# Reviewing a minibinder against acyl carrier protein

The site on this Bacteroidota acyl carrier protein poses a problem of mixed chemistry: exposed methionine and leucine side chains lie among polar and charged groups. A binder has to cover the greasy surface without depriving its polar neighbours of partners.

Target sequence: METTEIKEKISEALVSVLGHSNFETNDELTAQDVDGWDSLSHMMIITKIEEQFDIKFKLRDLNKLKNLGSLVSVIQGKI

Starting binder sequence: SAEEFLAMMEEMFERLMKENADKKTEEDITVARKYYLMFIEAMQEAPEEKHELIMELFERFQEIFKEQ

Structure prediction before any mutation:
Amino acid sequence: METTEIKEKISEALVSVLGHSNFETNDELTAQDVDGWDSLSHMMIITKIEEQFDIKFKLRDLNKLKNLGSLVSVIQGKI
Amino acid sequence: SAEEFLAMMEEMFERLMKENADKKTEEDITVARKYYLMFIEAMQEAPEEKHELIMELFERFQEIFKEQ
């Protein structure tokens, strides 16, 4: 699966949970850069991504999540 | 109330650690503690109607932790 397609699905998950699309899909994007991405929505986003990609995050996957780039890398390793 | 859910979450997390610590690395425990603090913050800041949702997400996190 192409990185572009993965980012598109991540964007859909973010919009679904946060209710807006005011963010840039660059590799350095962090939760602090995105309005509404807080402790509660973080877990909702994780769960939504598991559904979209039909994957299950492990604890070590969660520890690797630093930005959009790392999220893409983790997803690529599990699909 | 938030206080009741927070007390339940603390007890649940302590039990999770006690029952699974021998199967986990220190890194795994550190990540679990990080996420537990996120759930505590969410419960403290969220309106009352979100409390059950937060508890459901916390239960999902416990399943992720147990499967490691």
């Amino acid at each position: 699966m192409e990185t572009t397609e993965i980012k598109e699905k991540i964007s859909e998950a973010l919009v679904s949970v946060l209710g807006h699309s005011n963010f840039e899909t660059n590799d350095e994007l962090t939760a602090q850069d995105v309005d509404g991405w807080d402790s509660l929505s973080h877990m909702m986003i994780i769960t939504k991504i598991e559904e979209q990609f039909d994957i299950k995050f492990k604890l070590r996957d969660l520890n690797k999540l630093k930005n959009l780039g790392s999220l893409v890398s983790v997803i690529q390793g599990k699909i | 109330s938030a206080e009741e859910f927070l007390a339940m979450m603390e007890e649940m997390f302590e039990r999770l650690m006690k029952e699974n610590a021998d199967k986990k690395t220190e890194e795994d425990i550190t990540v679990a503690r990080k996420y537990y603090l996120m759930f505590i913050e969410a419960m403290q800041e969220a309106p009352e109607e979100k409390h059950e949702l937060i508890m459901e997400l916390f239960e999902r996190f416990q399943e992720i932790f147990k499967e490691q």

The 68-residue binder meets the target with its second and third helices. Each candidate makes substitutions in the best binder so far, the incumbent, and is compared with it. All structures and binding effects described here, however plausible, are computed rather than measured.

## 1. Positions 28, 31 and 35

Once arginine in place of Asp28, isoleucine in place of Val31 and phenylalanine in place of Tyr35 are introduced, the predicted interaction weakens sharply. In the starting binder's second helix, Asp28 and Val31 rest against target Leu59, while Tyr35 hydrogen-bonds to target His42. Phenylalanine lacks the hydroxyl for that bond, but the candidate has no reliable bound arrangement, and any of the substitutions could be responsible.

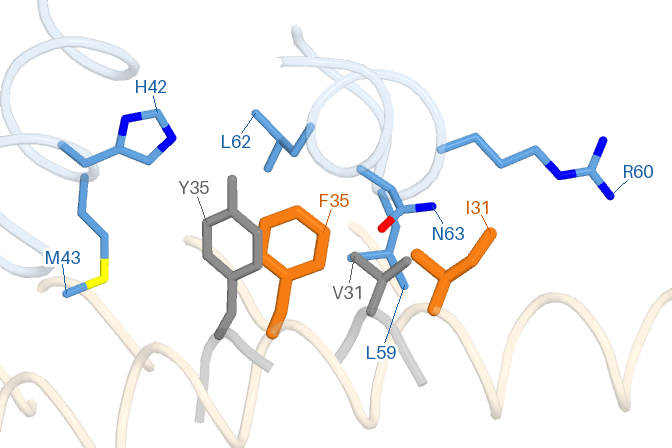
Phenylalanine in place of Tyr35 and isoleucine in place of Val31, with old side chains gray, new ones orange, and target residues including His42, Leu59 and Asn63 blue. In every panel, a dashed line is a polar contact in that particular model; some don't hold up in repeat predictions, and the text doesn't count them.

## 2. Positions 10, 15 and 60

The effect of arginine in place of Glu10, glutamate in place of Arg15 and lysine in place of Arg60 on predicted binding is roughly neutral. Neither first-helix position engages the target. Binder Arg60 forms a salt bridge with target Glu50, whereas the lysine here only grazes target Thr47. Elsewhere, binder Gln68 gains contact with target Lys58 and binder Asp28 leaves target Leu59. The incumbent stays.

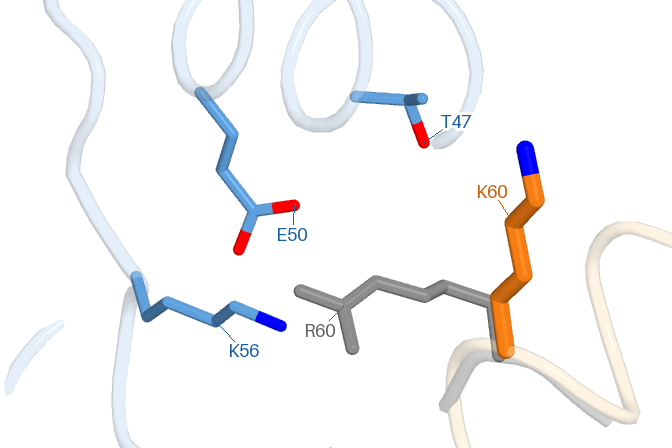
Lysine in place of Arg60, with target Thr47, Glu50 and Lys56.

## 3. Positions 35, 38 and 68

Against the incumbent, a candidate with methionine in place of Tyr35, histidine in place of Met38 and tyrosine in place of Gln68 likely loses heavily on binding. It cannot be placed on the target with confidence. Binder Tyr35 and Met38 both lie against target His42, so a disturbed fit there is plausible, although the terminal substitution may also contribute.

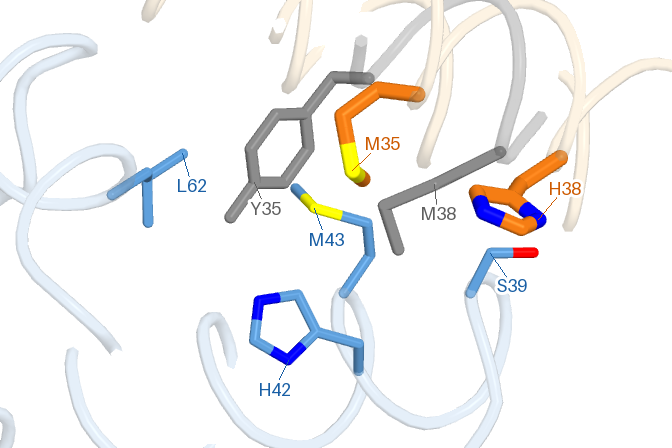
Methionine in place of Tyr35 and histidine in place of Met38, with target Ser39, His42, Met43 and Leu62.

## 4. Positions 31, 60 and 64

With threonine in place of Val31, lysine in place of Arg60 and aspartate in place of Ile64, the modelled interaction strengthens greatly. Binder Thr31 keeps valine's contacts with target Leu59 and Asn63, and this time Lys60 preserves the salt bridge to target Glu50. On the binder's third helix, position 64 trades packing against target Lys58 for a salt bridge with target Lys56.

That new charge pair may outweigh the aspartate's closeness to the like-charged target Glu50, though its contribution is not isolated. All three substitutions carry forward.

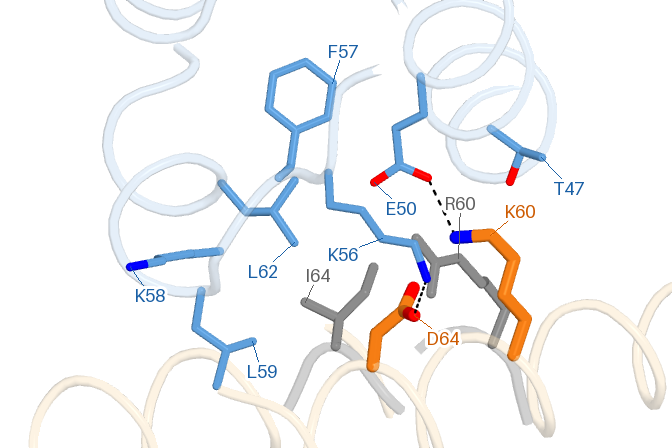
Aspartate in place of Ile64 and lysine in place of Arg60, with target residues including Glu50, Lys56 and Lys58.

## 5. Positions 16, 23 and 56

The effect of valine in place of Leu16, arginine in place of Lys23 and arginine in place of Glu56 on computed binding is positive. None of these positions holds a lasting target contact, so the benefit is presumably indirect. Binder Phe61 now reaches target Met43 and Ile46, and binder Lys24 reaches target Leu59, while some second-helix packing against target Ser39 and Met43 disappears. This candidate becomes the incumbent.

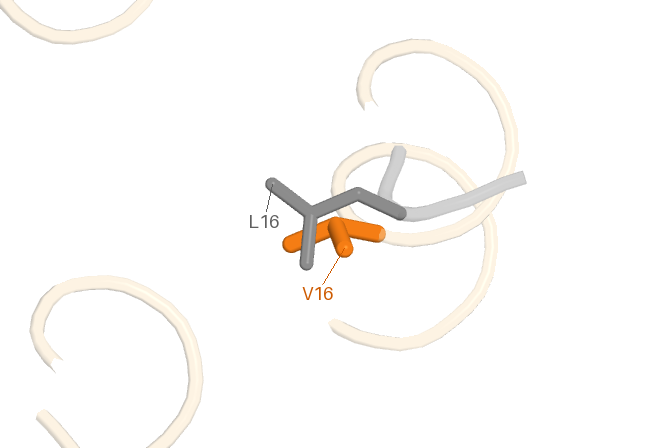
Valine in place of Leu16, with no target residue near enough to draw.

## 6. Position 63

Against the incumbent, lysine in place of Glu63 likely ties on binding. Neither side chain at this third-helix position engages the target, which may explain why reversing the charge matters so little. Binder Lys24 loses contact with target Leu59 at no evident cost. Glu63 is retained.

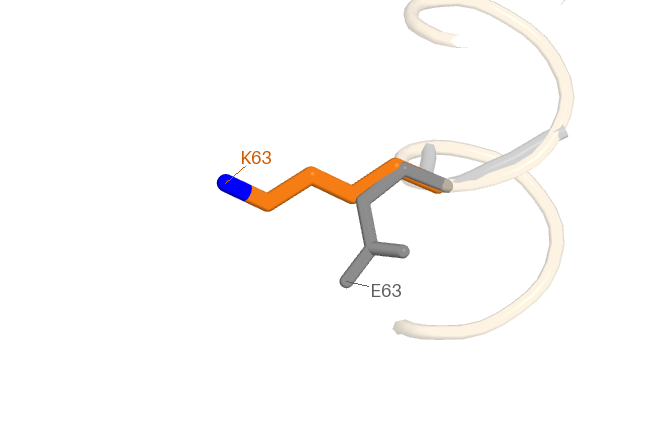
Lysine in place of Glu63, with no target residue in range.

## 7. Positions 32, 50 and 64

Once phenylalanine in place of Ala32, valine in place of Lys50 and valine in place of Asp64 are introduced, the predicted interaction weakens greatly. The binder's small Ala32 sits against target Leu59, yet the bulkier phenylalanine hardly reaches it. Binder position 50 only skims target Leu40 either way. Binder Val64 gains contact with target Leu59 but cannot form the salt bridge to target Lys56. The lost charge pair and a poorer fit at position 32 are both reasonable suspects.

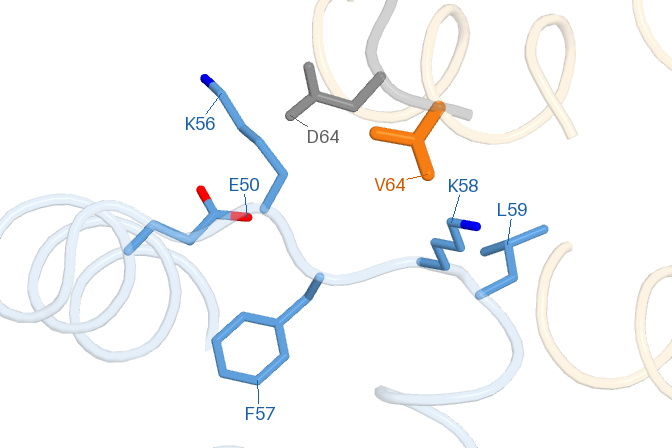
Valine in place of Asp64, with target residues including Glu50, Lys56 and Leu59.

## 8. Positions 11, 41 and 58

The effect of arginine in place of Glu11, aspartate in place of Glu41 and leucine in place of Phe58 on expected binding is negative. Binder Asp41 keeps the hydrogen bond to target Ser39, and the other two positions make no stable target contact. However, amid gains elsewhere, binder Phe61 loses target Met43 and Ile46. Shrinking nearby Phe58 may alter how the third helix sits, though this is not tested alone.

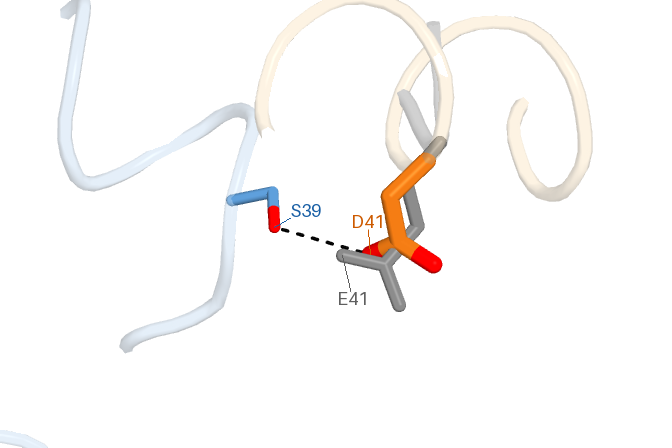
Aspartate in place of Glu41, beside target Ser39.

## 9. Position 24

Against the incumbent, leucine in place of Lys24 likely wins on binding. The contacts do not explain why. The lysine, in a binder loop, leans on target Leu59, whereas leucine only brushes it, and binder Gln68 also loses a hydrogen bond to the backbone of target Phe57. Leu24 carries forward.

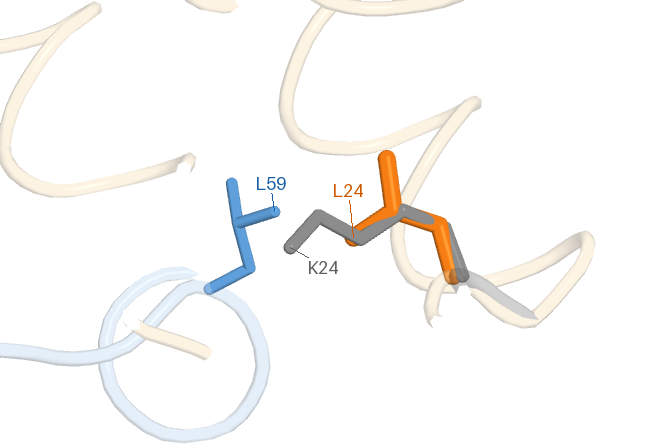
Leucine in place of Lys24, beside target Leu59.

## 10. Position 68

Once asparagine is introduced in place of Gln68, the modelled interaction weakens. The binder's terminal glutamine lies along target Lys58 and Leu59 and hydrogen-bonds to the latter's backbone. Asparagine offers the same amide on a side chain one carbon shorter, and makes only glancing contact with target Lys58 and Arg60, suggesting that reach matters. The hydrogen bond from binder Glu27 to target Asn63 also disappears.

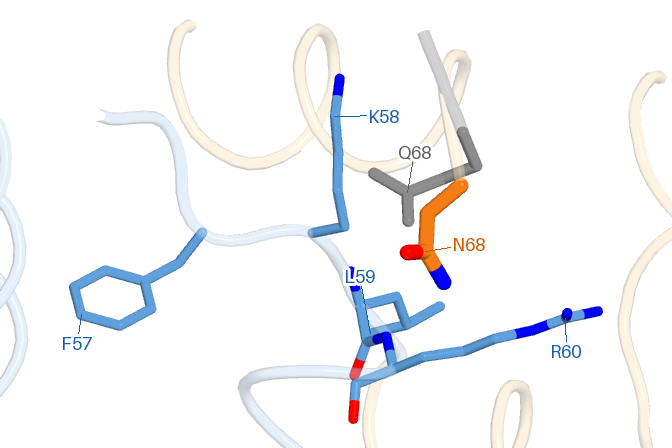
Asparagine in place of Gln68, with target Phe57, Lys58, Leu59 and Arg60.

## 11. Position 46

The effect of asparagine in place of Ala46 on predicted binding is strongly negative. The alanine has no persistent target contact, yet replacing it leaves no dependable model of the complex. It sits in the loop joining the binder's two contacting helices, so asparagine may disturb the turn that aligns them.

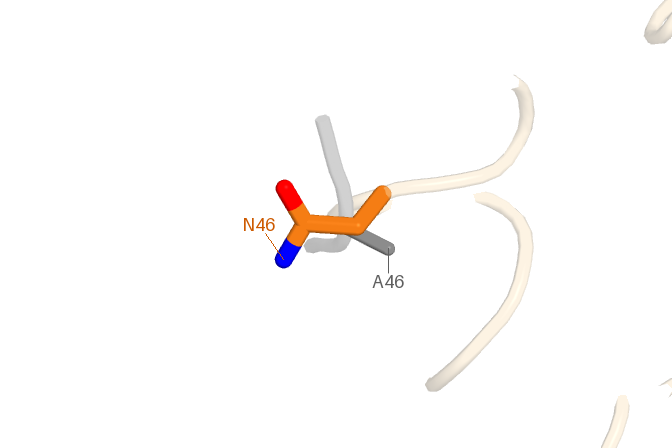
Asparagine in place of Ala46, with no target residue close enough to show.

## 12. Position 41

Against the incumbent, aspartate in place of Glu41 likely ties on binding. Either carboxylate hydrogen-bonds to target Ser39, so length seems unimportant here. This suggests that the loss in candidate 8 involves its other substitutions. The binder keeps Glu41.

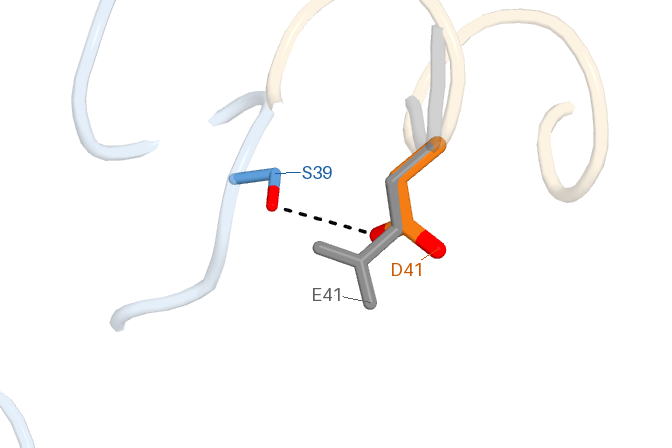
Aspartate in place of Glu41, with target Ser39.

## 13. Positions 5, 41 and 46

With tyrosine in place of Phe5, aspartate in place of Glu41 and asparagine in place of Ala46, the computed interaction weakens severely. No trustworthy bound arrangement emerges. Since Asp41 alone is tolerated and Asn46 alone is damaging, the loop substitution is the probable cause. Binder Phe5 does not engage the target, and its replacement's effect remains unknown.

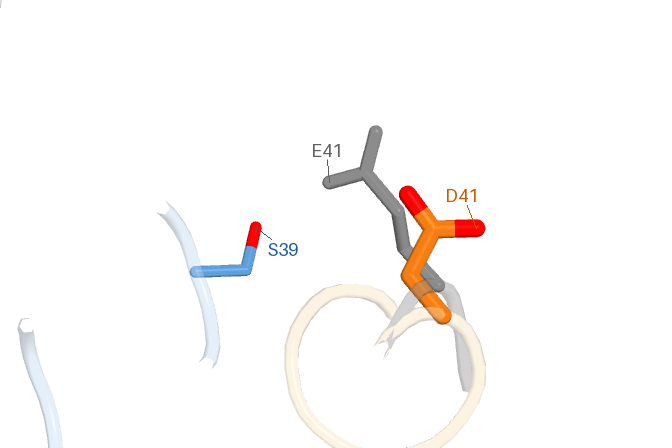
Target Ser39 and the binder's aspartate in place of Glu41.

## 14. Positions 28, 39 and 64

The effect of asparagine in place of Asp28, proline in place of Phe39 and glutamate in place of Asp64 on expected binding is strongly negative. In the incumbent, these positions meet target Leu59, Met43 and Lys56 respectively; the candidate's placement is uncertain. Proline removes an aromatic contact and tends to break helices, making it a natural but unproven suspect.

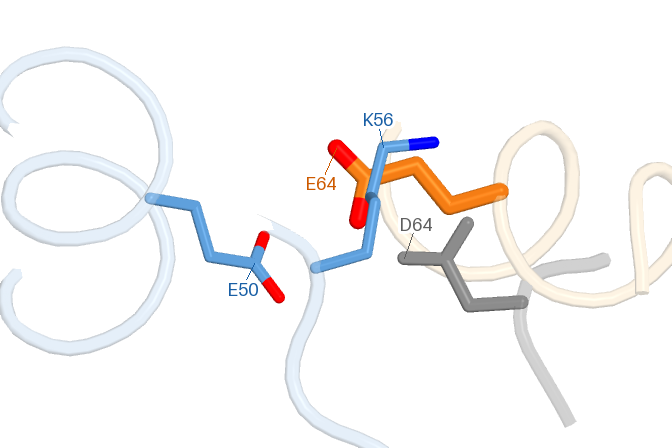
Glutamate in place of Asp64, laid onto the incumbent's pose, with target Glu50 and Lys56.

## 15. Positions 28, 64 and 68

Against the incumbent, a candidate with phenylalanine in place of Asp28, glutamate in place of Asp64 and arginine in place of Gln68 likely loses on binding by a wide margin. The original residues all meet the target stretch from Lys56 to Leu59. Each replacement is larger and might crowd it, but without a credible complex the cause is unresolved.

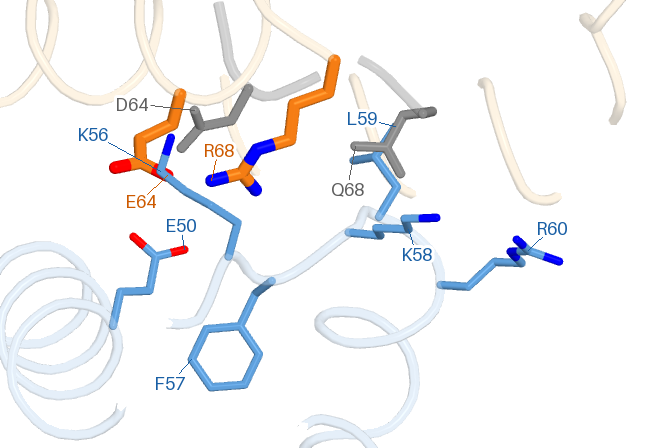
Arginine in place of Gln68 and glutamate in place of Asp64, laid onto the incumbent's pose, with target residues including Glu50, Lys56, Lys58 and Leu59.

## 16. Positions 38, 60 and 68

Once proline in place of Met38, arginine in place of Lys60 and methionine in place of Gln68 are introduced, the predicted interaction weakens drastically. The new contacts cannot be read reliably. Binder Met38 covers target Ser39, His42 and Met43, and proline could both uncover them and kink the second helix. Methionine removes the side-chain amide at binder position 68. Arginine is less suspect, since it pairs with target Glu50 in the starting design.

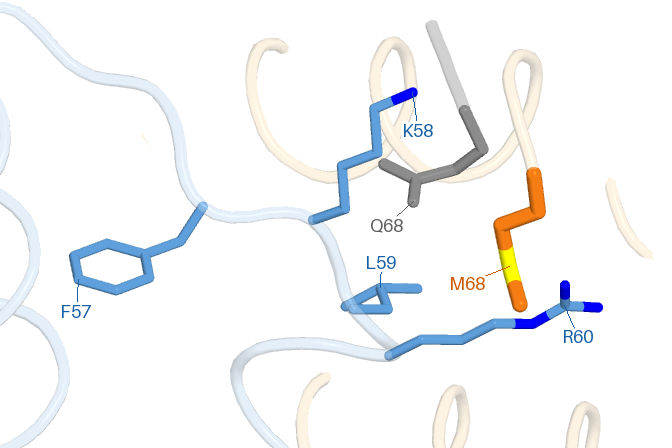
Methionine in place of Gln68, with target Phe57, Lys58, Leu59 and Arg60.

## What the predictions favor

Candidate 9 is the best design overall, with predicted binding far better than at the start and a confidently modelled interface. It carries the substituted residues Val16, Arg23, Leu24, Thr31, Arg56, Lys60 and Asp64.

Final binder sequence: SAEEFLAMMEEMFERVMKENADRLTEEDITTARKYYLMFIEAMQEAPEEKHELIMRLFEKFQEDFKEQ

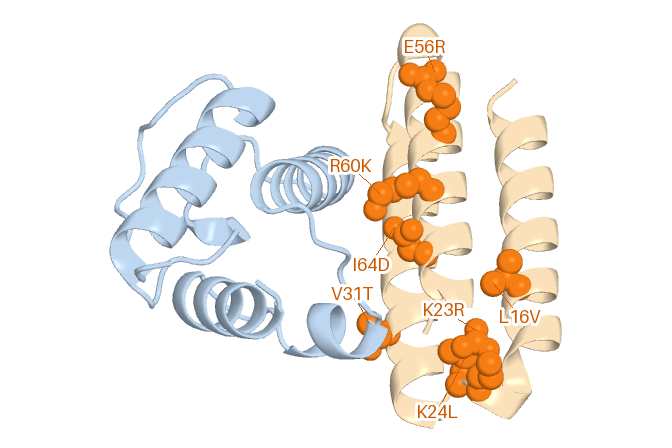
The final complex, with the target pale blue, the binder pale orange and side chains that differ from the start as orange spheres.

The predictions favor a centre of large aromatic and hydrophobic side chains. Binder Met38, Phe39 and Phe61 cover target Met43, binder Phe65 covers target Leu59 and Leu62, and binder Tyr35 both packs against and hydrogen-bonds to target His42. Smaller binder residues, Asp28, Thr31 and Ala32, fit around target Leu59.

At the rim, they favor matched polar partners: binder Lys60 for target Glu50, binder Asp64 for target Lys56, and binder Glu27 and Thr31 for target Asn63. These assignments, like the central ones, rest on modelled contacts and grouped substitutions. Single substitutions give firmer support to either acidic residue at binder position 41 for target Ser39, glutamine over asparagine at 68 for the backbone of target Leu59, and leucine over lysine at 24.

The predictions argue most directly against asparagine at binder position 46. With less certainty about individual causes, they also disfavor proline in the second helix, added bulk at positions 28 and 32, and replacing the binder's Tyr35 or Asp64.